# Shaping a nanobody against the chaperone NapD

The target is the chaperone NapD from the Terrabacteria group.

Target sequence: MVISSLVVETMPDRTDDVARELALREGVEVHETNGHKIVVTIEADTVDDSHDIASGFIGIEGVTGINLVYANFEDDPTLAEAGTR

Starting nanobody, numbered sequentially rather than by an antibody scheme: QVQLVESGGGLVQAGGSLRLSCAASRYTFSNYLMAWFRRAPGKEREFVAAISWSGGSTYYADSVKGRFTISRDHAKNTVSLQMNSLRPEDTAVYYCAIDLLNFPTSRDRYYHYWGQGTRVTVSA

The predicted pose of the binder on its target:
């Protein structure tokens, strides 16, 4: 089981519609909306499944960005950050 | 719909340096991860380095840490890979890729767009 937290960014006039569409997706929970940003979590069996679910957000009309805030790295070969700059 | 074009490949002697560049067409997403992968003859494509477009966070495969540096240029919409202290085992076709989810991963299946590659040959 993998839990991921993401911020989905939207066009100004699409935020409510996008949030509604996200909430209908299996394994997806909308936690809050702040301006044009929507905080969601994805619960999936694997990181591959979580990535597939999040990739589906790319096609939603009005989505302009998807940013990973937190992910469980235990089930995937995740990269250690080499440093900023 | 994103187009990626790599350049800067070539032949170089072991111990030498080479700088690769990847030009991306403009896209509407506010942030994304740009990465370099490589494929050596007879091998699977492997992760080399990545950079977050807006935040500038960088990630490197262990085999290239301290030798390669990834950077980006917002004005030119390009990402570069400076490769120093090159070894024969660095010989490969190098590919530029984009992950629209800005998800730092070494898995090539997670990247949404790919360039056609530029060849790097490191001679002994």
């Amino acid at each position: 089981m993998v839990i991921s937290s993401l911020v989905v960014e939207t066009m100004p006039d699409r935020t409510d519609d996008v949030a509604r569409e996200l909430a209908l997706r299996e394994g997806v929970e909308v936690h809050e909306t702040n301006g044009h940003k929507i905080v969601v979590t994805i619960e999936a069996d694997t990181v591959d499944d979580s990535h597939d679910i999040a990739s589906g957000f790319i096609g939603i009309e009005g989505v302009t960005g998807i940013n990973l805030v937190y992910a469980n790295f235990e089930d995937d070969p995740t990269l250690a950050e080499a440093g900023t700059r | 719909q994103v187009q990626l074009v790599e350049s800067g490949g070539g032949l170089v002697q072991a111990g030498g340096s080479l700088r690769l560049s990847c030009a991306a067409s403009r896209y509407t997403f506010s942030n994304y991860l740009m990465a370099w992968f490589r494929r050596a003859p007879g091998k699977e494509r492997e992760f080399v380095a990545a950079i977050s477009w807006s935040g500038g966070s960088t990630y490197y495969a262990d085999s290239v840490k301290g030798r390669f540096t990834i950077s980006r240029d917002h004005a030119k919409n390009t990402v570069s890979l400076q490769m120093n202290s090159l070894r024969p085992e660095d010989t490969a076709v190098y590919y530029c890729a984009i992950d629209l989810l800005n998800f730092p991963t070494s898995r090539d299946r997670y990247y949404h767009y790919w360039g056609q590659g530029t060849r790097v040959t490191v001679s002994a």

All structures and binding effects described here come from a prediction model, not from laboratory measurements.

## The CDR1 and CDR3 loops

Round 1 pairs F29S with Y110K, and the binder ends up with far worse predicted binding than its parent, the starting design. In the parent, Phe29 in CDR1 lies against NapD's Ile58 and its Val63 to Ile66 stretch. Tyr110 in CDR3 rests on the target's Val47, Asp48 and His51, and hydrogen-bonds to Asp48. Without these rings, the model cannot place the nanobody reliably, though either mutation could be responsible.

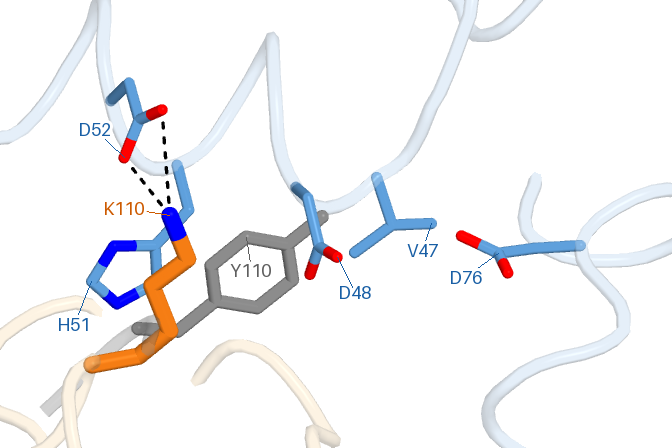
Y110K beside NapD's Val47, Asp48, His51 and Asp52, with the old side chain in gray, the new one in orange and target residues in blue. In every panel, a dashed line is a polar contact in that particular model; some don't hold up in repeat predictions, and the text doesn't count them.

With Y110V alone in place in round 2, the binder is predicted to underperform the parent by a wide margin. Again, no dependable binding arrangement emerges. Valine is hydrophobic but short, so it probably cannot cover the helix surface that the tyrosine ring spans.

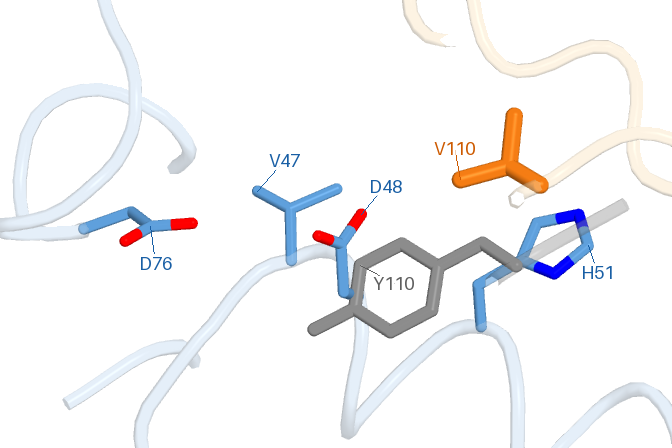
Y110V with NapD's Val47, Asp48, His51 and Asp76.

Under D99H in round 3, the computed affinity moves upward. The binder's Asp99 only grazes NapD's His51, whereas His99 forms a hydrogen bond to it. Histidine reaches a little farther and can either donate or accept such a bond, which may explain the gain. The D99H design becomes the parent.

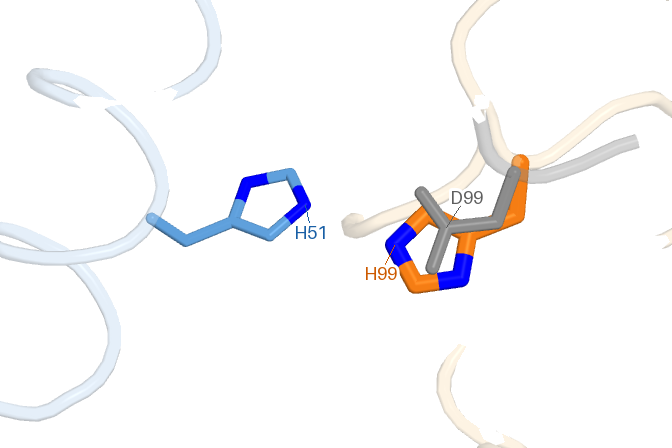
D99H next to NapD's His51.

In round 4, the model estimates that L100F with T105F diminishes binding. The binder's Phe100 meets NapD's Ile58, as leucine did, while position 105 trades a faint contact with the target's Leu79 for one with Ala82. The nanobody shifts, and its His99 loses the bond to NapD's His51. The added bulk seems to disturb the fit without finding much new surface.

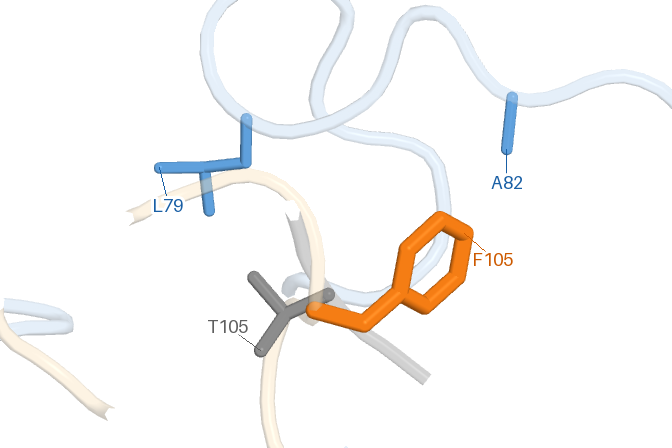
T105F near NapD's Leu79 and Ala82.

Round 5 builds the S30W and Y110R variant from the parent, and it is predicted to be much the weaker binder. The parent's Ser30 shares a backbone hydrogen bond with NapD's Thr64, but the variant has no trustworthy placement to compare. Arginine might seem a natural partner for the target's Asp48, yet the result fits a need for a ring at binder position 110. The bulky tryptophan could also contribute.

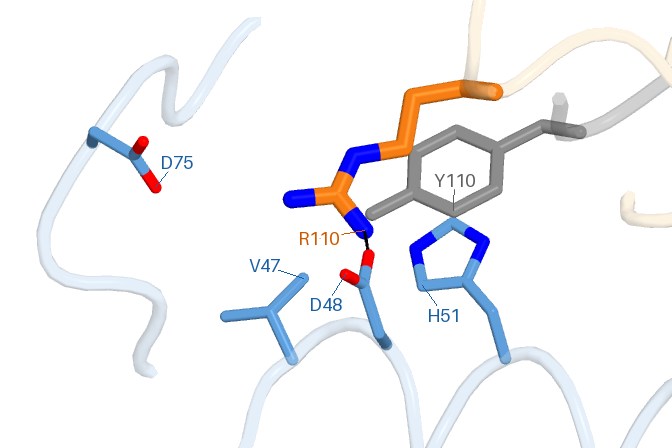
Y110R with NapD's Val47, Asp48, His51 and Asp75.

With T105A applied in round 6, binding is expected to stay about the same. The binder's Thr105 only brushes NapD's Leu79, and alanine makes no lasting contact, so there was apparently little to lose. The parent keeps its threonine.

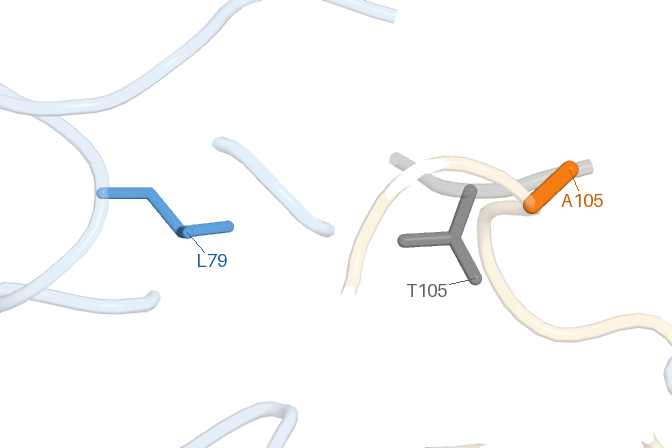
T105A near NapD's Leu79.

## Around NapD's Ile58 and C-terminal tail

As for F29Y with T58S, in round 7, the binder ends up binding worse in the model. Its Tyr29 still lies along NapD's Val63 to Ile66 but no longer meets Ile58, and its Pro104 loses contact with the target's Leu79. Binder position 58 has no stable contact in either form. The likelier cause is therefore the added hydroxyl, which may sit poorly in a largely nonpolar spot.

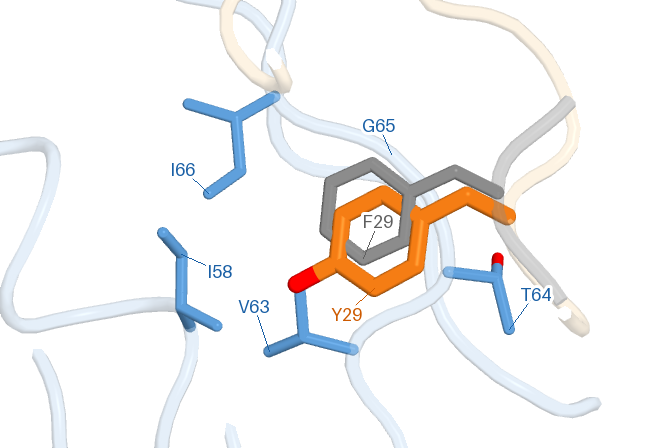
F29Y beside NapD's Ile58 and Val63 to Ile66.

With L100I in place in round 8, the binder is predicted to fall far short of the parent. Isoleucine still touches NapD's Ile58, but the binder's Phe29 loses the target's Val63, and its His99 loses the bond to His51. Isoleucine branches closer to the backbone than leucine, which may nudge neighbouring residues out of position. Equal size and similar chemistry do not make side chains interchangeable.

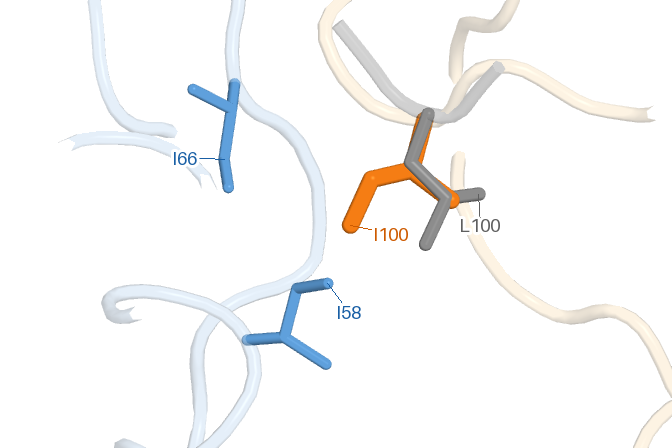
L100I with NapD's Ile58 and Ile66.

Under S30Y and Y59W in round 9, the modelled affinity drops. The binder's Tyr30 preserves the backbone bond to NapD's Thr64. In CDR2, Tyr59 lay against Leu79 and Ala82 in the target's tail, and tryptophan retains only Leu79. The binder's Phe103 gains a contact with NapD's Phe73, apparently too little to offset the cost of one or both larger side chains.

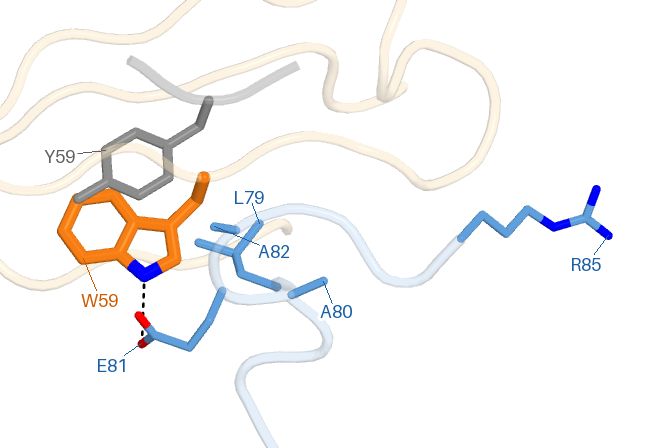
Y59W beside NapD's Leu79 to Ala82 and Arg85.

For round 10, the model estimates that H112D weakens binding. The binder's His112 hydrogen-bonds to NapD's Ser55 and leans on Ile58. Aspartate loses that bond and scarcely reaches Ile58, and the backbone bond from the binder's Tyr110 to the target's His51 also disappears. A short, charged side chain is probably a poor substitute for a ring that serves both a polar and a nonpolar neighbour.

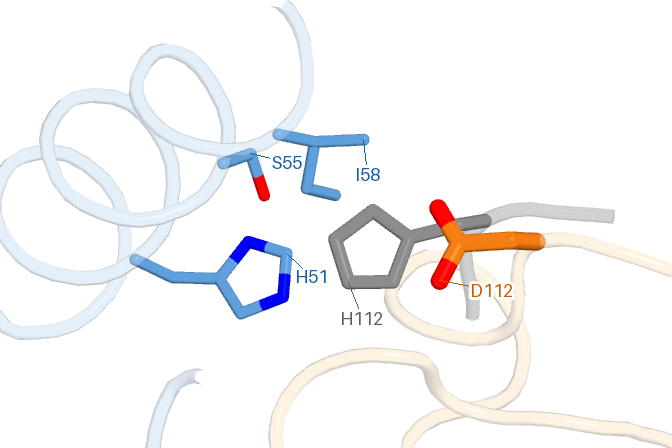
H112D with NapD's His51, Ser55 and Ile58.

Round 11 makes the F29G and Y59F variant, which is computed to be a far weaker binder than the parent. The model finds no convincing way to seat it. Glycine removes the whole ring that lay against NapD's Ile58 and Ile66 and makes the backbone more flexible. That seems a more likely cause than the hydroxyl lost at binder position 59.

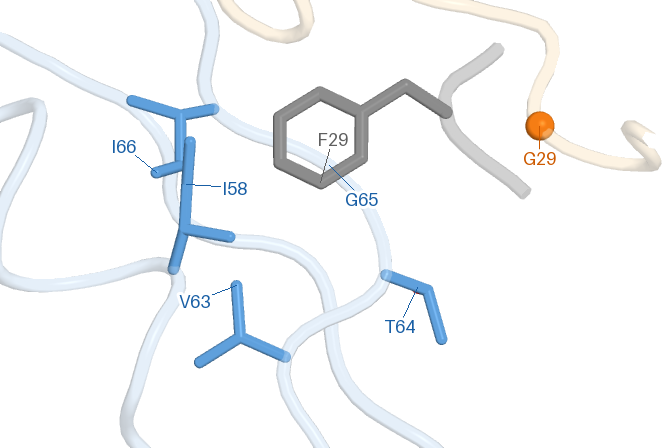
F29G beside NapD's Ile58 and Val63 to Ile66.

With P104V applied in round 12, predicted binding is roughly maintained. The binder's Pro104 rested against NapD's Leu79, while valine finds no regular partner and the nanobody shifts. This contact with the tail looks dispensable. The parent still carries only D99H.

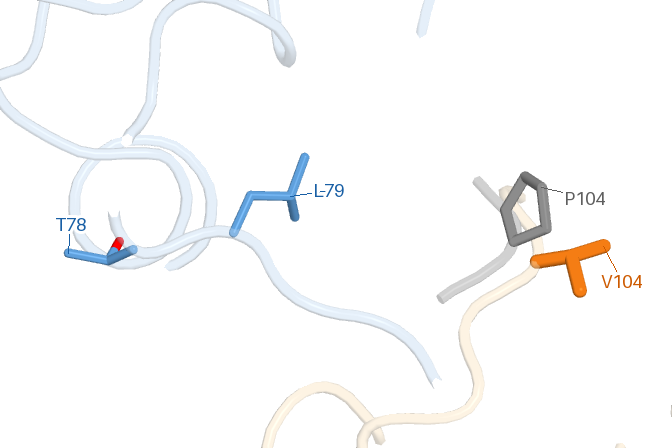
P104V near NapD's Thr78 and Leu79.

As for F29P with Y59F, in round 13, the binder ends up far worse in predicted binding. Its position on NapD is again unresolved. Proline cannot replace the broad face of the binder's Phe29, and it may distort the backbone next to Ser30, which bonds to the target's Thor64. Y59F is present here as in round 11, so a contribution from it cannot be excluded.

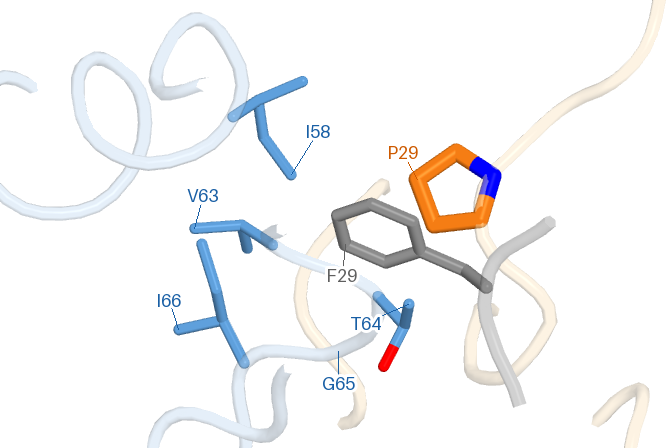
F29P beside NapD's Ile58 and Val63 to Ile66.

## CDR3 between NapD's Leu68 strand and His51 helix

With F103I and S106T in place in round 14, the binder is predicted to trail the parent. Its Phe103 spanned NapD's His51 and Leu68, but isoleucine reaches only Leu68. Binder position 106 moves from the target's Leu79 to Ala80 and gains hydrogen bonds to the Thr78 backbone, while the binder's Pro104 loses Leu79. The new bonds to the tail may be worth less than the lost ring.

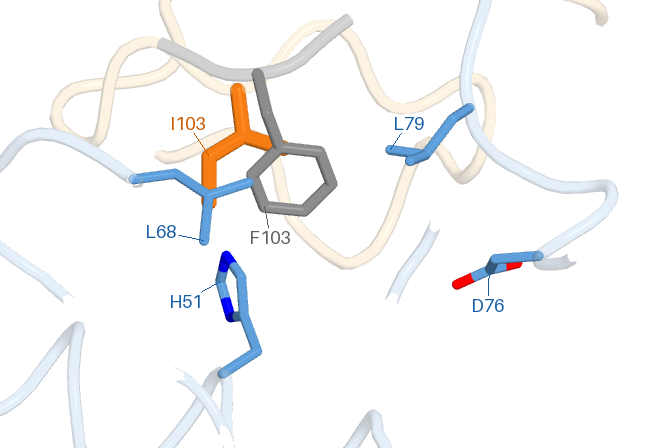
F103I with NapD's His51, Leu68, Asp76 and Leu79.

Under F103Y and P104F in round 15, the computed affinity rises. The nanobody settles differently: its Tyr103 holds NapD's Leu68 but not His51, its Phe104 has no persistent contact, and its His99 gives up the bond to His51. These contacts do not explain the gain, and neither mutation can be credited alone. Both join D99H in the new parent.

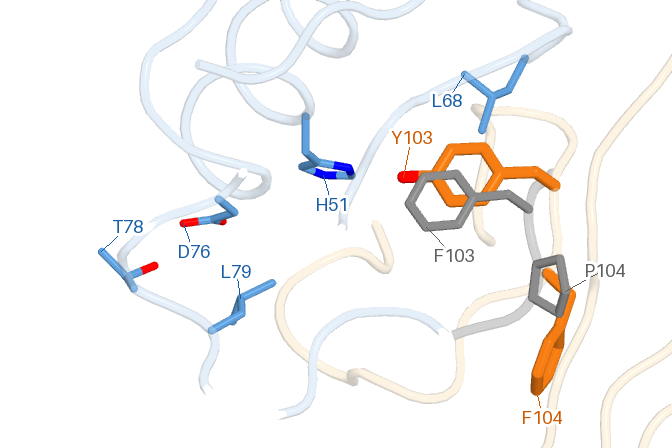
F103Y and P104F with NapD's His51, Leu68, Asp76, Thr78 and Leu79.

In round 16, the model estimates that F29Y with N31T reduces binding. Binder position 31 exchanges a glancing contact with NapD's Asn67 for equally light ones along Thr64 to Ile66. The binder's Tyr29 loses the target's Ile58, just as in round 7. Seeing this with a different companion mutation strengthens the inference that the site prefers phenylalanine.

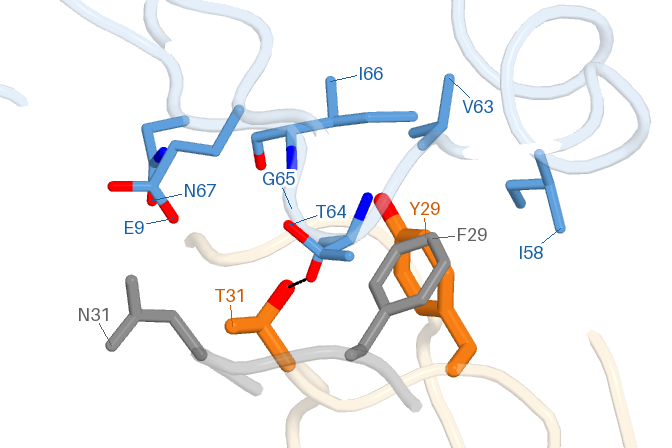
F29Y and N31T beside NapD's Glu9, Ile58 and Val63 to Asn67.

Round 17 builds the N102Y and Y103W variant, predicted to be a weaker binder than the parent. The binder's Asn102 hydrogen-bonded to NapD's Asn67. Tyrosine stays against that residue and keeps a backbone bond to the target's Ile66, but loses the bond to Asn67. Meanwhile, the binder's Trp103 and His99 both pick up NapD's His51. The lost polar pairing may outweigh those gains, or the larger rings may fit awkwardly.

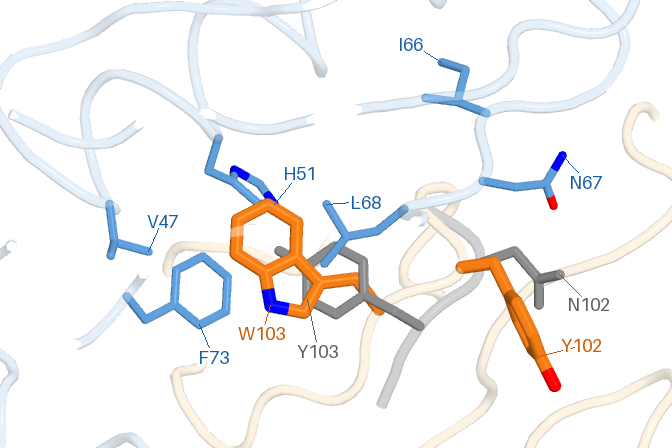
N102Y and Y103W with NapD's His51, Ile66, Asn67 and Leu68.

With S106T and Y110F applied in round 18, binding is predicted to be enhanced, and both mutations are kept. The binder's Phe110 still covers NapD's Val47, Asp48 and His51 and retains the backbone bond to His51, losing only the bond to Asp48. This suggests that the ring matters more than the hydroxyl. Binder position 106 has no sustained contact before or after, and Asn102 loses its backbone bond to the target's Ile66 and its close fit against Asn67. The source of the gain is not evident from these contacts.

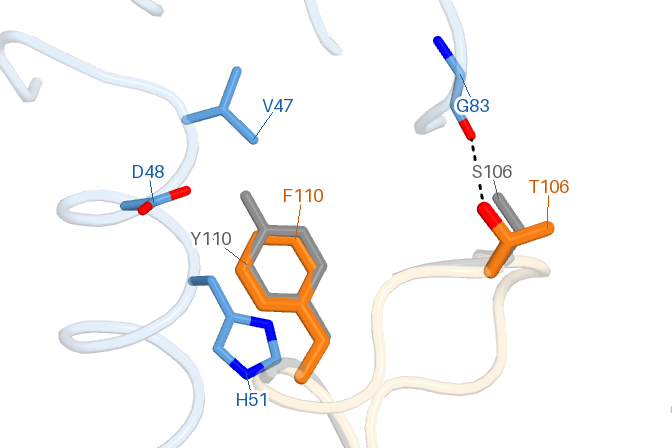
Y110F and S106T with NapD's Val47, Asp48, His51 and Gly83.

## The interface as a whole

The best design comes from round 18 and carries D99H, F103Y, P104F, S106T and Y110F. It is predicted to bind far better than the starting nanobody, with moderate confidence in the modelled interface.

Final sequence: QVQLVESGGGLVQAGGSLRLSCAASRYTFSNYLMAWFRRAPGKEREFVAAISWSGGSTYYADSVKGRFTISRDHAKNTVSLQMNSLRPEDTAVYYCAIHLLNYFTTRDRFYHYWGQGTRVTVSA

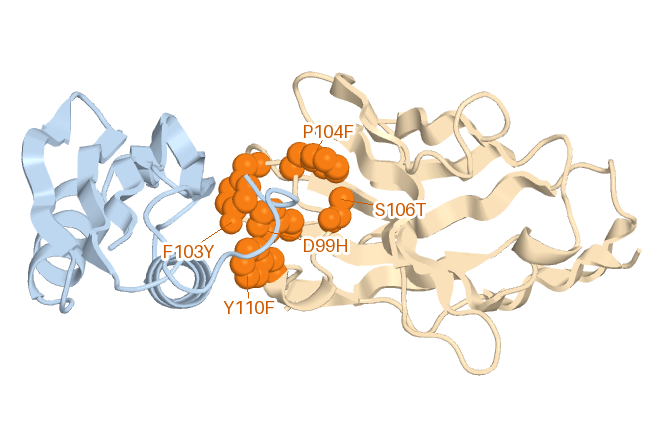
The final complex, with NapD in pale blue, the nanobody in pale orange and side chains that differ from the start as orange spheres.

The predictions favor aromatic anchors at binder positions 29 and 110: phenylalanine against NapD's Ile58 and Val63 to Ile66, and phenylalanine or tyrosine against its Val47, Asp48 and His51. They also favor leucine at binder position 100, against the target's Ile58, and tyrosine or phenylalanine at 103, against Leu68. The binder's Leu101, never varied, adds hydrophobic contact with NapD's His51, Ala54 and Ile66.

Polar contacts complete the interface. The binder's Ser30 hydrogen-bonds to NapD's Glu9 and Thr64, its Asn102 to Asn67, and its His112 to Ser55. The binder's Arg107 and Arg109, also untested, form salt bridges with the target's Asp48, and Arg109 reaches Asp52 as well. Binder position 104 appears tolerant of change, and 105 accepts alanine.

The same predictions argue against removing either anchor ring, adding a hydroxyl at 29, replacing the leucine at 100 with isoleucine or phenylalanine, or putting aspartate at 112. Large aromatics at 30 and 102 also look unfavorable, though they appear only in paired mutations. Extra contacts with NapD's tail seem a poor trade for a close fit against its helix and neighbouring strand.